# Side-chain swaps in a minibinder against a Rap1a immunity protein domain

## The starting design

The starting design was a 65-residue minibinder that laid two helices against a Rap1a immunity protein domain-containing protein from Alphaproteobacteria.

Target sequence: MMKFNKSLFCMVLTLSAQGLQAQDSEGMKLTSDGRFPMVEELCGLVIGDAFAKLTMLKRQNGSPMSEVMADALDADKTFGLSGTMREMVIDAYERPRFSTKEHRERAVADFANEWMLSCYKAQR

Starting binder sequence: NMSKKNREALKRLKKFLRKIERKIKKREKEADDDDDDDDDIEEISLLEKLKKFTKRLIKKIEAAA

Modelled complex:
């Protein structure tokens, strides 16, 4: 499955960035949603290099979706991501698992780059 | 001196940090016993990145108080 709902992803991240940053004084200075200090930390580190890689790694290793989703919902609540992690897990489980280590590693890297790109686009 | 929103965020972040630390310890034990320890090492590396980031965010919120 090659379809990815980038419109929903962009809308969720855009709402998070808009809803908190404009209205709170001291807390809003830390992130685009009140907790992340810079877009590079949100999109490059947290979304791309950590959560997206971790999510697809567990998908490729055959972890149950319910286990991965529970962690994703906890991350959404913890970091105020408005369901972004939930959508990331859904996207990961719509993609194929691969039988070779090389293809599994490629799947992880590609997934992370796609989410990182979508995140940066949402922050423009 | 710290807003209610920031106090609640700190509680969630500290709880998340404890969960990450437990997952890292669990995976370190499993990596010692598992033939597929490359995947466990990669998971630990990713969790360590989240741990470091979570600690930095907690420090920034506390410093803003």
């Amino acid at each position: 499955m090659m379809k990815f709902n980038k419109s929903l992803f962009c809308m969720v991240l855009t709402l998070s960035a808009q809803g908190l940053q404009a209205q709170d004084s001291e807390g809003m200075k830390l992130t685009s949603d009140g907790r992340f200090p810079m877009v590079e930390e949100l999109c490059g580190l947290v979304i791309g290099d950590a959560f997206a890689k971790l999510t697809m790694l567990k998908r490729q290793n055959g972890s149950p979706m319910s286990e991965v989703m529970a962690d994703a919902l906890d991350a959404d609540k913890t970091f105020g991501l408005s369901g972004t992690m939930r959508e990331m897990v859904i996207d990961a489980y719509e993609r194929p698992r691969f039988s070779t280590k090389e293809h599994r590693e490629r799947a992880v890297a590609d997934f992370a780059n796609e989410w990182m790109l979508s995140c940066y686009k949402a922050q423009r | 001196n710290m807003s209610k929103k920031n106090r609640e965020a700190l509680k969630r972040l500290k709880k998340f940090l404890r969960k990450i630390e437990r997952k890292i310890k669990k995976r370190e034990k499993e990596a010692d016993d598992d033939d597929d320890d490359d995947d466990d090492i990669e998971e630990i590396s990713l969790l360590e990145k989240l741990k470091k980031f979570t600690k930095r965010l907690i420090k920034k919120i506390e410093a803003a108080a």

From the binder's first helix, Leu13 and Phe16 rested on the target surface around Thr78 and Phe79. From the second, Leu46, Leu50, Phe53 and Leu57 covered a largely nonpolar stretch including target Leu45, Val46, Phe51, Leu54 and Phe79. Salt bridges ran to target Glu41, Asp49, Lys58, Asp71, Asp74 and Lys101.

All complexes were modeled, and every binding outcome was a prediction rather than a measurement. Each candidate carried one or two swaps in the binder and was compared with the template, the best design up to that point.

## K60T

For the K60T candidate, predicted binding deteriorated sharply. Binder Lys60 had lain against target Pro37 and formed a salt bridge with Glu41, whereas threonine kept no stable contact. A short, neutral side chain probably could replace neither the reach nor the charge of lysine. The template was kept.

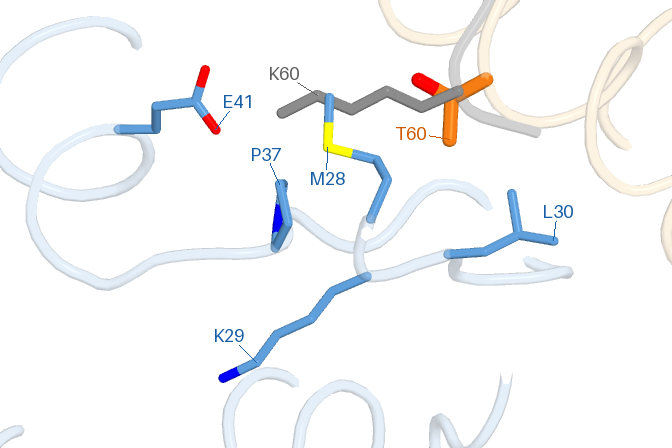
K60T near target Pro37 and Glu41, with the old side chain in gray, the new one in orange and target residues in blue. Each close-up shows one of several predicted models, with close polar atoms joined by dashes; some don't hold up in repeat predictions, and the text doesn't count them.

## R27Y/K49H

With R27Y/K49H, the prediction was for much worse binding. Binder Tyr27 replaced a like-charge approach to target Lys58 with a hydrogen bond, a seemingly favorable exchange. However, His49 only grazed target Leu45 and lacked the salt bridge Lys49 had made with Asp49. That loss may have dominated, but the swaps were not separated, and neither was retained.

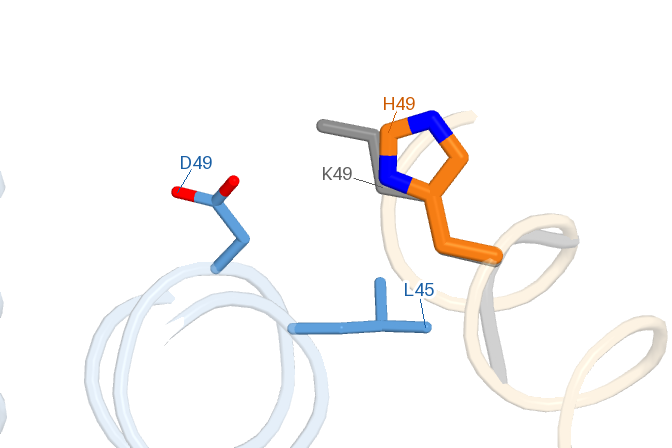
K49H beside target Leu45 and Asp49.

## D39E

D39E was likely neutral for binding relative to the template. The longer acid kept its contact with target Asn61 and reached Arg104 to form a salt bridge, while binder Lys19 lost its packing against target Asp74. The added ion pair brought no evident net benefit, and the template stood.

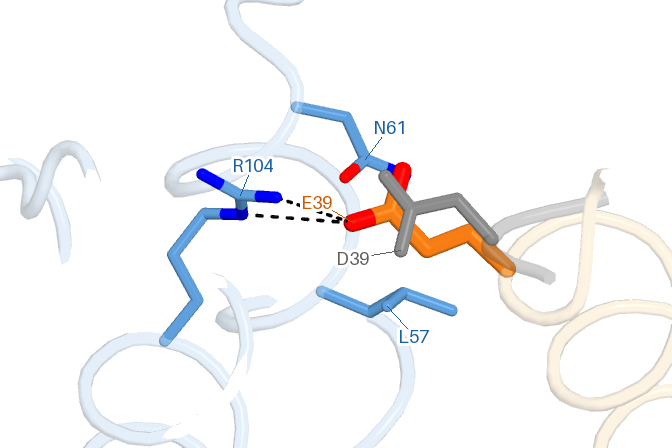
D39E among target Leu57, Asn61 and Arg104.

## L13F/L50H

For L13F/L50H, binding probably deteriorated by a large margin. Binder Phe13 extended the old contact with target Phe79 to Thr78. His50 stayed against target Ala50 and Phe51 and added a hydrogen bond to the Ala50 backbone. Placing a polar ring on this nonpolar surface may have cost more than the bond returned, though both swaps could have contributed. The pair was discarded.

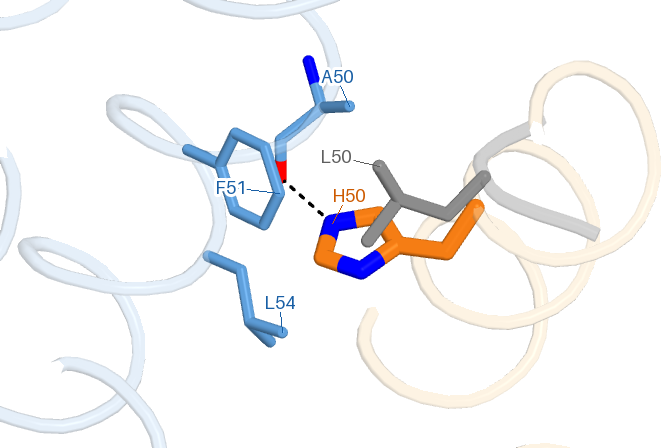
L50H next to target Ala50, Phe51 and Leu54.

## L13T

The computed consequence of L13T was a steep decline in binding. Binder Leu13 had rested against target Phe79, but threonine lost that contact and only brushed Thr78. This single swap suggested that the position needed a nonpolar side chain long enough to reach the aromatic ring. Leucine was kept.

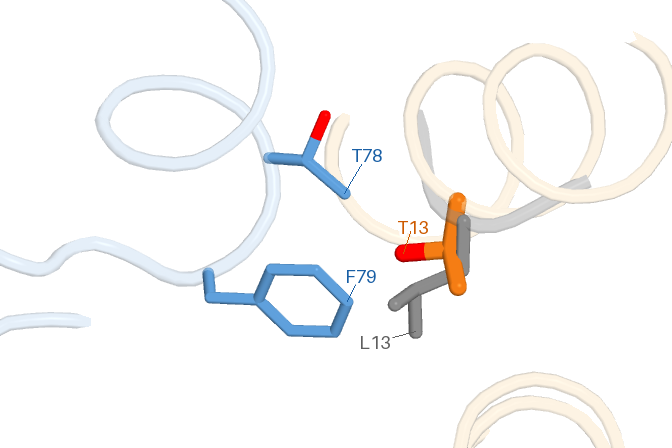
L13T with target Thr78 and Phe79.

## F16Y

F16Y was predicted to be beneficial for binding. Binder Phe16 had contacted target Phe51, Ala75, Thr78 and Phe79. Tyrosine kept the latter two and lay against Asp74 in place of Phe51 and Ala75. Its hydroxyl plausibly suited the boundary between nonpolar and acidic surface, although no hydrogen bond was identified. This candidate became the template.

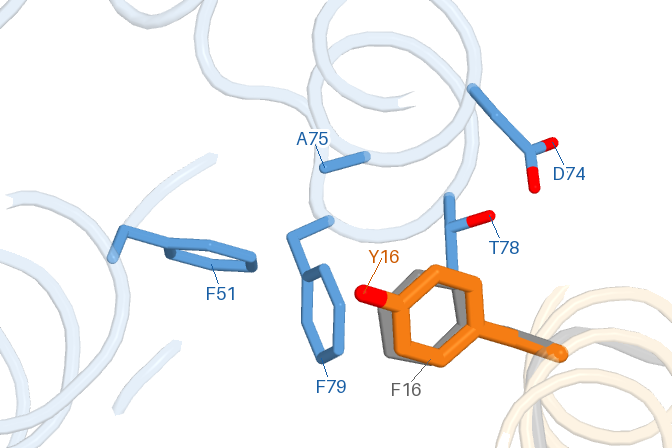
F16Y among target Phe51, Asp74, Ala75, Thr78 and Phe79.

## K23A/K49D

For the K23A/K49D candidate, modeled binding deteriorated. Binder Ala23 gave up the salt bridge to target Asp71, and the new aspartate at binder position 49 gave up the one to target Asp49, retaining only a faint contact with Leu45. Putting an acid near another acid was a plausible liability, but its effect was not isolated. Neither swap was carried forward.

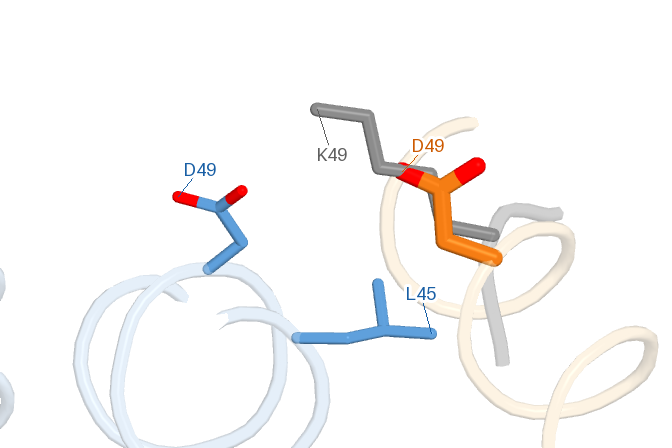
K49D beside target Leu45 and Asp49.

## K23Q/L50I

The predicted consequence of K23Q/L50I was improved binding. Binder Gln23 scarcely met target Asp71, but Lys19 took over the salt bridge to it. Ile50 kept contact with target Phe51 and released Ala50, while binder Phe53 gained Phe51 and Leu13 gained Thr78. The nonpolar core may have settled more snugly, though neither swap could be credited alone. Both joined Tyr16 in the new template.

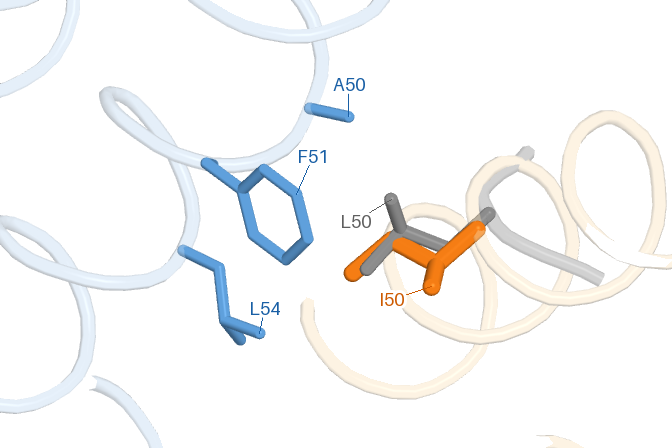
L50I next to target Ala50, Phe51 and Leu54.

## N1S

N1S was likely neutral for binding the target. Neither asparagine nor serine at the binder's N-terminus made a lasting target contact, consistent with a position outside the interface. The template was unchanged.

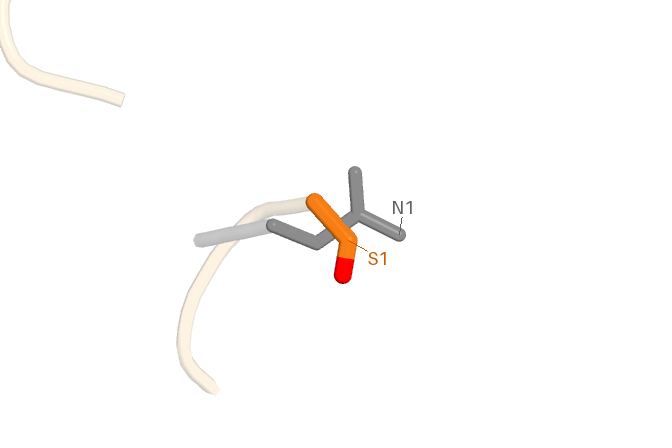
N1S, with no target residue close enough to be drawn.

## E42L

For E42L, binding probably persisted unchanged. Binder Glu42 and its leucine replacement both leaned on target Leu57. The aliphatic part of glutamate may already have supplied what this contact needed, leaving little for a fully nonpolar side chain to add. Glu42 stayed.

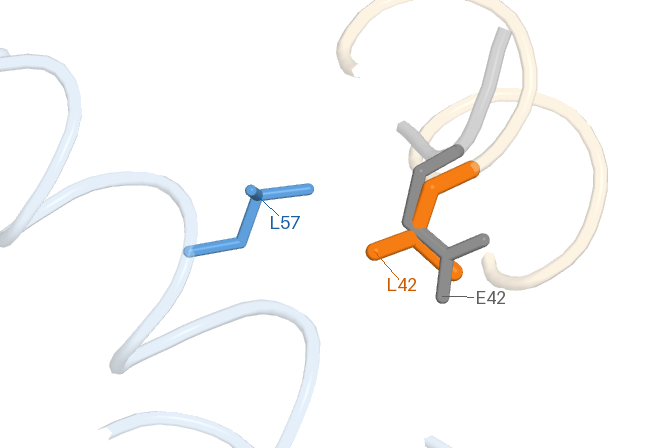
E42L against target Leu57.

## L13V/L46D

With L13V/L46D, predicted binding worsened severely, and the complex could not be modeled reliably. In the template, binder Leu13 had covered target Thr78 and Phe79, and Leu46 had covered Lys53 and Leu54. Shortening one leucine and replacing the other with a charge probably undermined the packing of both helices, in unknown proportions. Both leucines were kept.

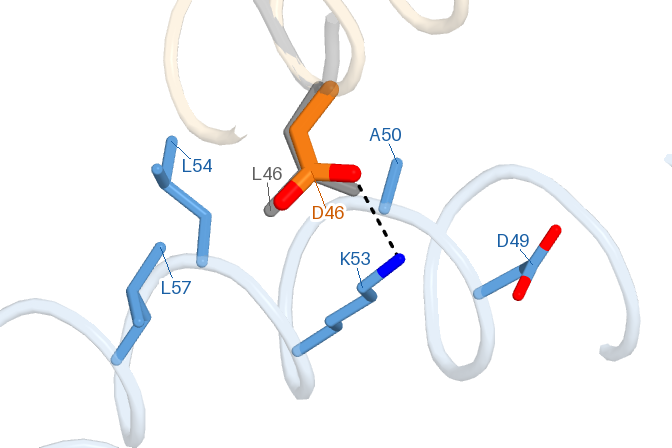
L46D near target Asp49, Ala50, Lys53, Leu54 and Leu57.

## I41K

I41K was expected to be neutral relative to the template. Binder position 41 had no persistent target contact with either side chain, which probably explained its tolerance of a charge. Binder Arg12 gained a contact with target Lys77 without evident benefit, and the swap was not adopted.

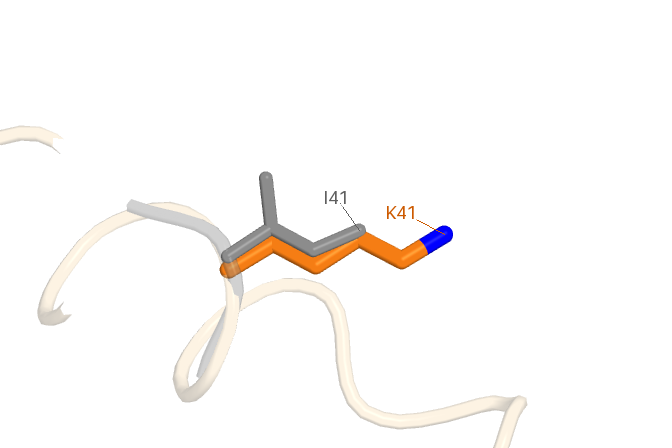
I41K, with no target residue near enough to be drawn.

## D32E

For the D32E candidate, computed binding stayed about level. This residue sat in the binder's acidic connecting loop and did not steadily engage the target before or after the swap, which also conserved the charge. The template remained in place.

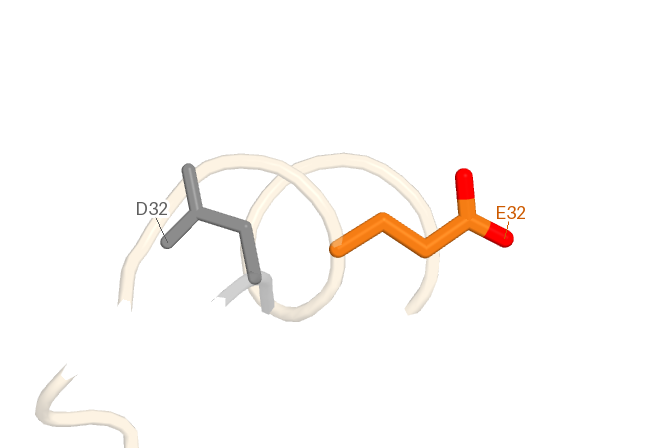
D32E, with no target residue within drawing range.

## L13F/Y16F

The modeled consequence of L13F/Y16F was worse binding. Binder Phe13 met target Thr78 and Phe79 just as leucine had, and Phe16 added Phe51 to the tyrosine's contacts. Elsewhere, binder Lys19 lost its bridge to target Asp71, and Phe53 exchanged Leu45 and Phe51 for Glu41. The extra bulk or the missing hydroxyl may have disturbed these neighbors. The pair was dropped.

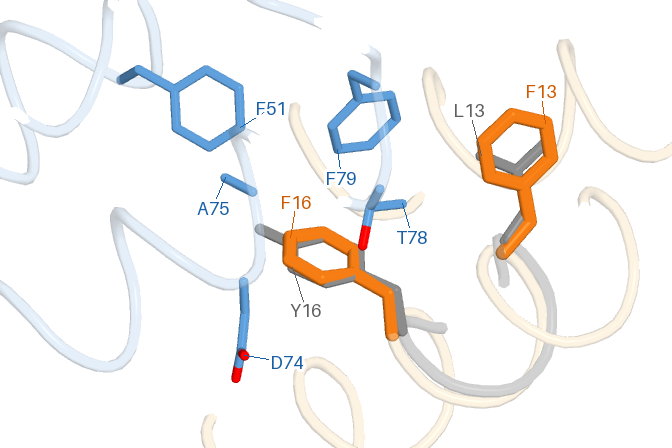
Y16F and L13F among target Phe51, Asp74, Ala75, Thr78 and Phe79.

## R12K/L13K

R12K/L13K was likely to be highly detrimental to binding. No dependable binding mode emerged, so the new contacts could not be assessed. Binder Arg12 had only skimmed target Lys77 and Thr78, whereas Leu13 had sat firmly on Thr78 and Phe79. A charge in that nonpolar site was the more plausible cause, though it was not tested alone. The template was retained.

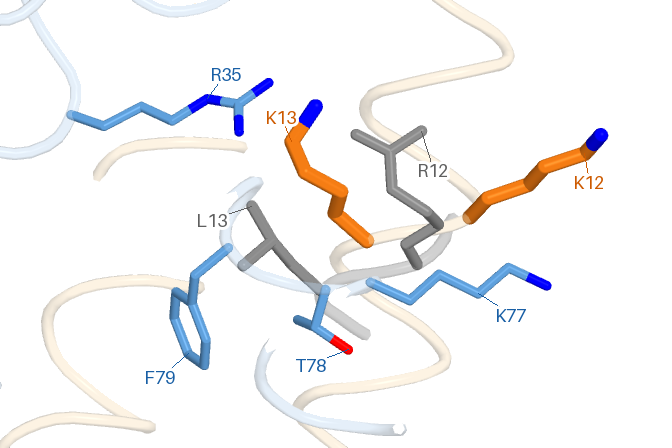
L13K and R12K, laid onto the earlier design's pose, near target Arg35, Lys77, Thr78 and Phe79.

## N6D

For N6D, binding was predicted to remain much the same. Binder position 6 had no consistent target partner in either form. The binder nevertheless shifted, with Ile50 gaining target Ala50 and Phe53 losing Leu45 and Phe51, a movement that contacts at the swapped position did not explain. Asn6 was kept.

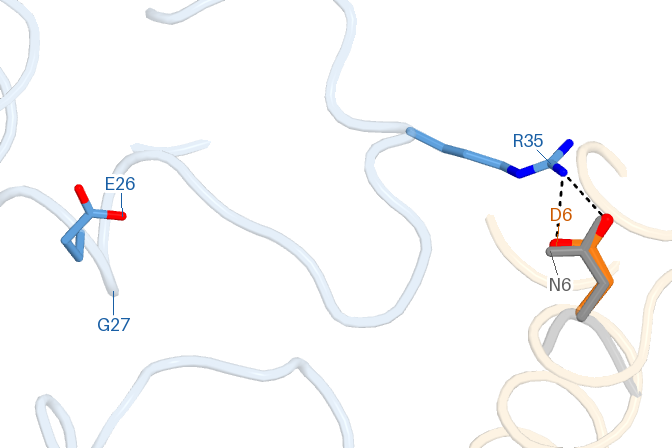
N6D near target Glu26, Gly27 and Arg35.

## Y16H/R56K

With Y16H/R56K, computed binding worsened greatly. Binder His16 formed a hydrogen bond with target Asp74 and stayed against Thr78 and Phe79, but lost Ala75, while Leu13 lost Thr78. Binder Lys56 preserved the arginine's salt bridge to target Glu41. The smaller, more polar ring may have filled its site poorly, although R56K could have shared the cost. Neither swap was adopted.

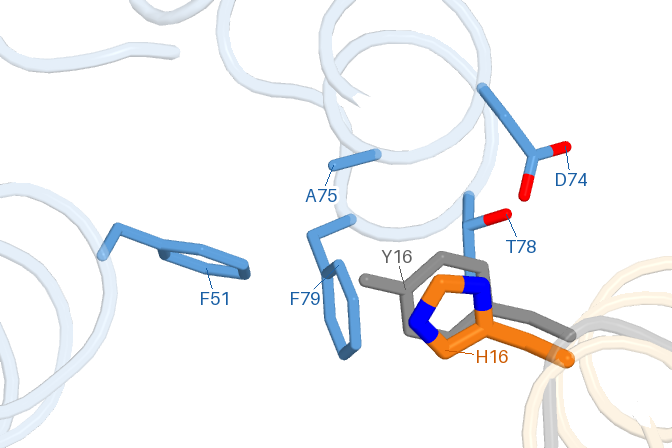
Y16H among target Phe51, Asp74, Ala75, Thr78 and Phe79.

## Y16F

Y16F was likely detrimental to binding relative to the template. Binder Phe16 kept the tyrosine's contacts and added target Phe51, yet Leu13 lost target Thr78 and Lys19 lost its bridge to Asp71. This reversal supported a role for the hydroxyl, perhaps in positioning the first helix. It also suggested that Y16F alone could account for the decline with L13F/Y16F. Tyr16 was retained.

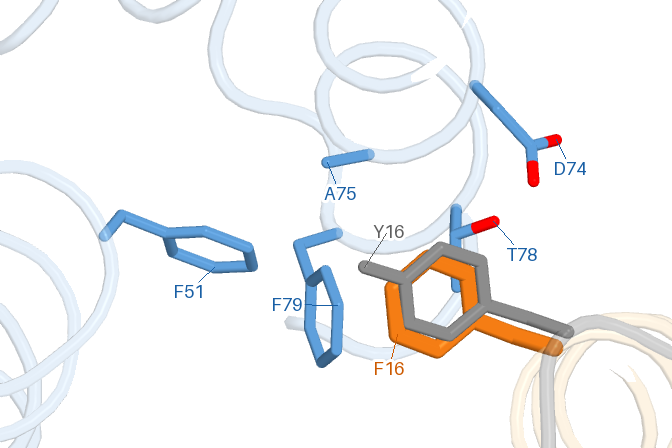
Y16F among target Phe51, Asp74, Ala75, Thr78 and Phe79.

## The best design

The best design carried F16Y/K23Q/L50I. It was predicted to bind better than the starting design, and its interface was modeled with confidence.

Final binder sequence: NMSKKNREALKRLKKYLRKIERQIKKREKEADDDDDDDDDIEEISLLEKIKKFTKRLIKKIEAAA

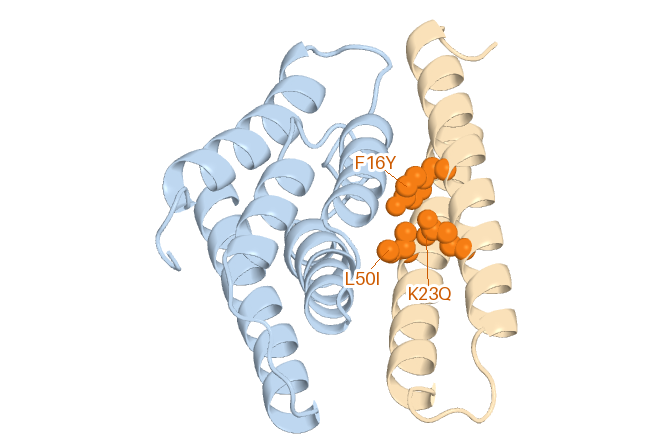
The whole final complex, with the target in pale blue, the binder in pale orange and the side chains that differ from the start as orange spheres.

## What the predictions favored for this target

The predictions favored a nonpolar core over target Phe51, Leu54, Thr78 and Phe79, supplied by binder Leu13, Tyr16, Leu46, Ile50, Phe53 and Leu57. The clearest preferences, each supported by a single swap, were leucine over threonine at position 13 and tyrosine over phenylalanine at position 16. Isoleucine at 50 and glutamine at 23 were favored as a pair, while Phe53 and Leu57 were never varied.

Around the core, the models favored basic binder residues facing the target's acids: Lys19 toward Asp71 and Asp74, Lys49 toward Asp49, and Arg56 toward Glu41. Lysine was also strongly preferred to threonine at position 60, although its bridge to Glu41 was not evident in the final model. Binder Asp38 and Glu43 paired with target Lys101 and Lys58, while positions 1, 6, 32, 39, 41 and 42 tolerated the swaps tried.

The changes to avoid, judging partly from paired swaps, were short or charged side chains at 13, an acid at 46, histidine at 16 or 50, and loss of lysine at 49 or 60. An added hydrogen bond or salt bridge was not sufficient to improve predicted binding, and the favored designs kept the nonpolar core well filled.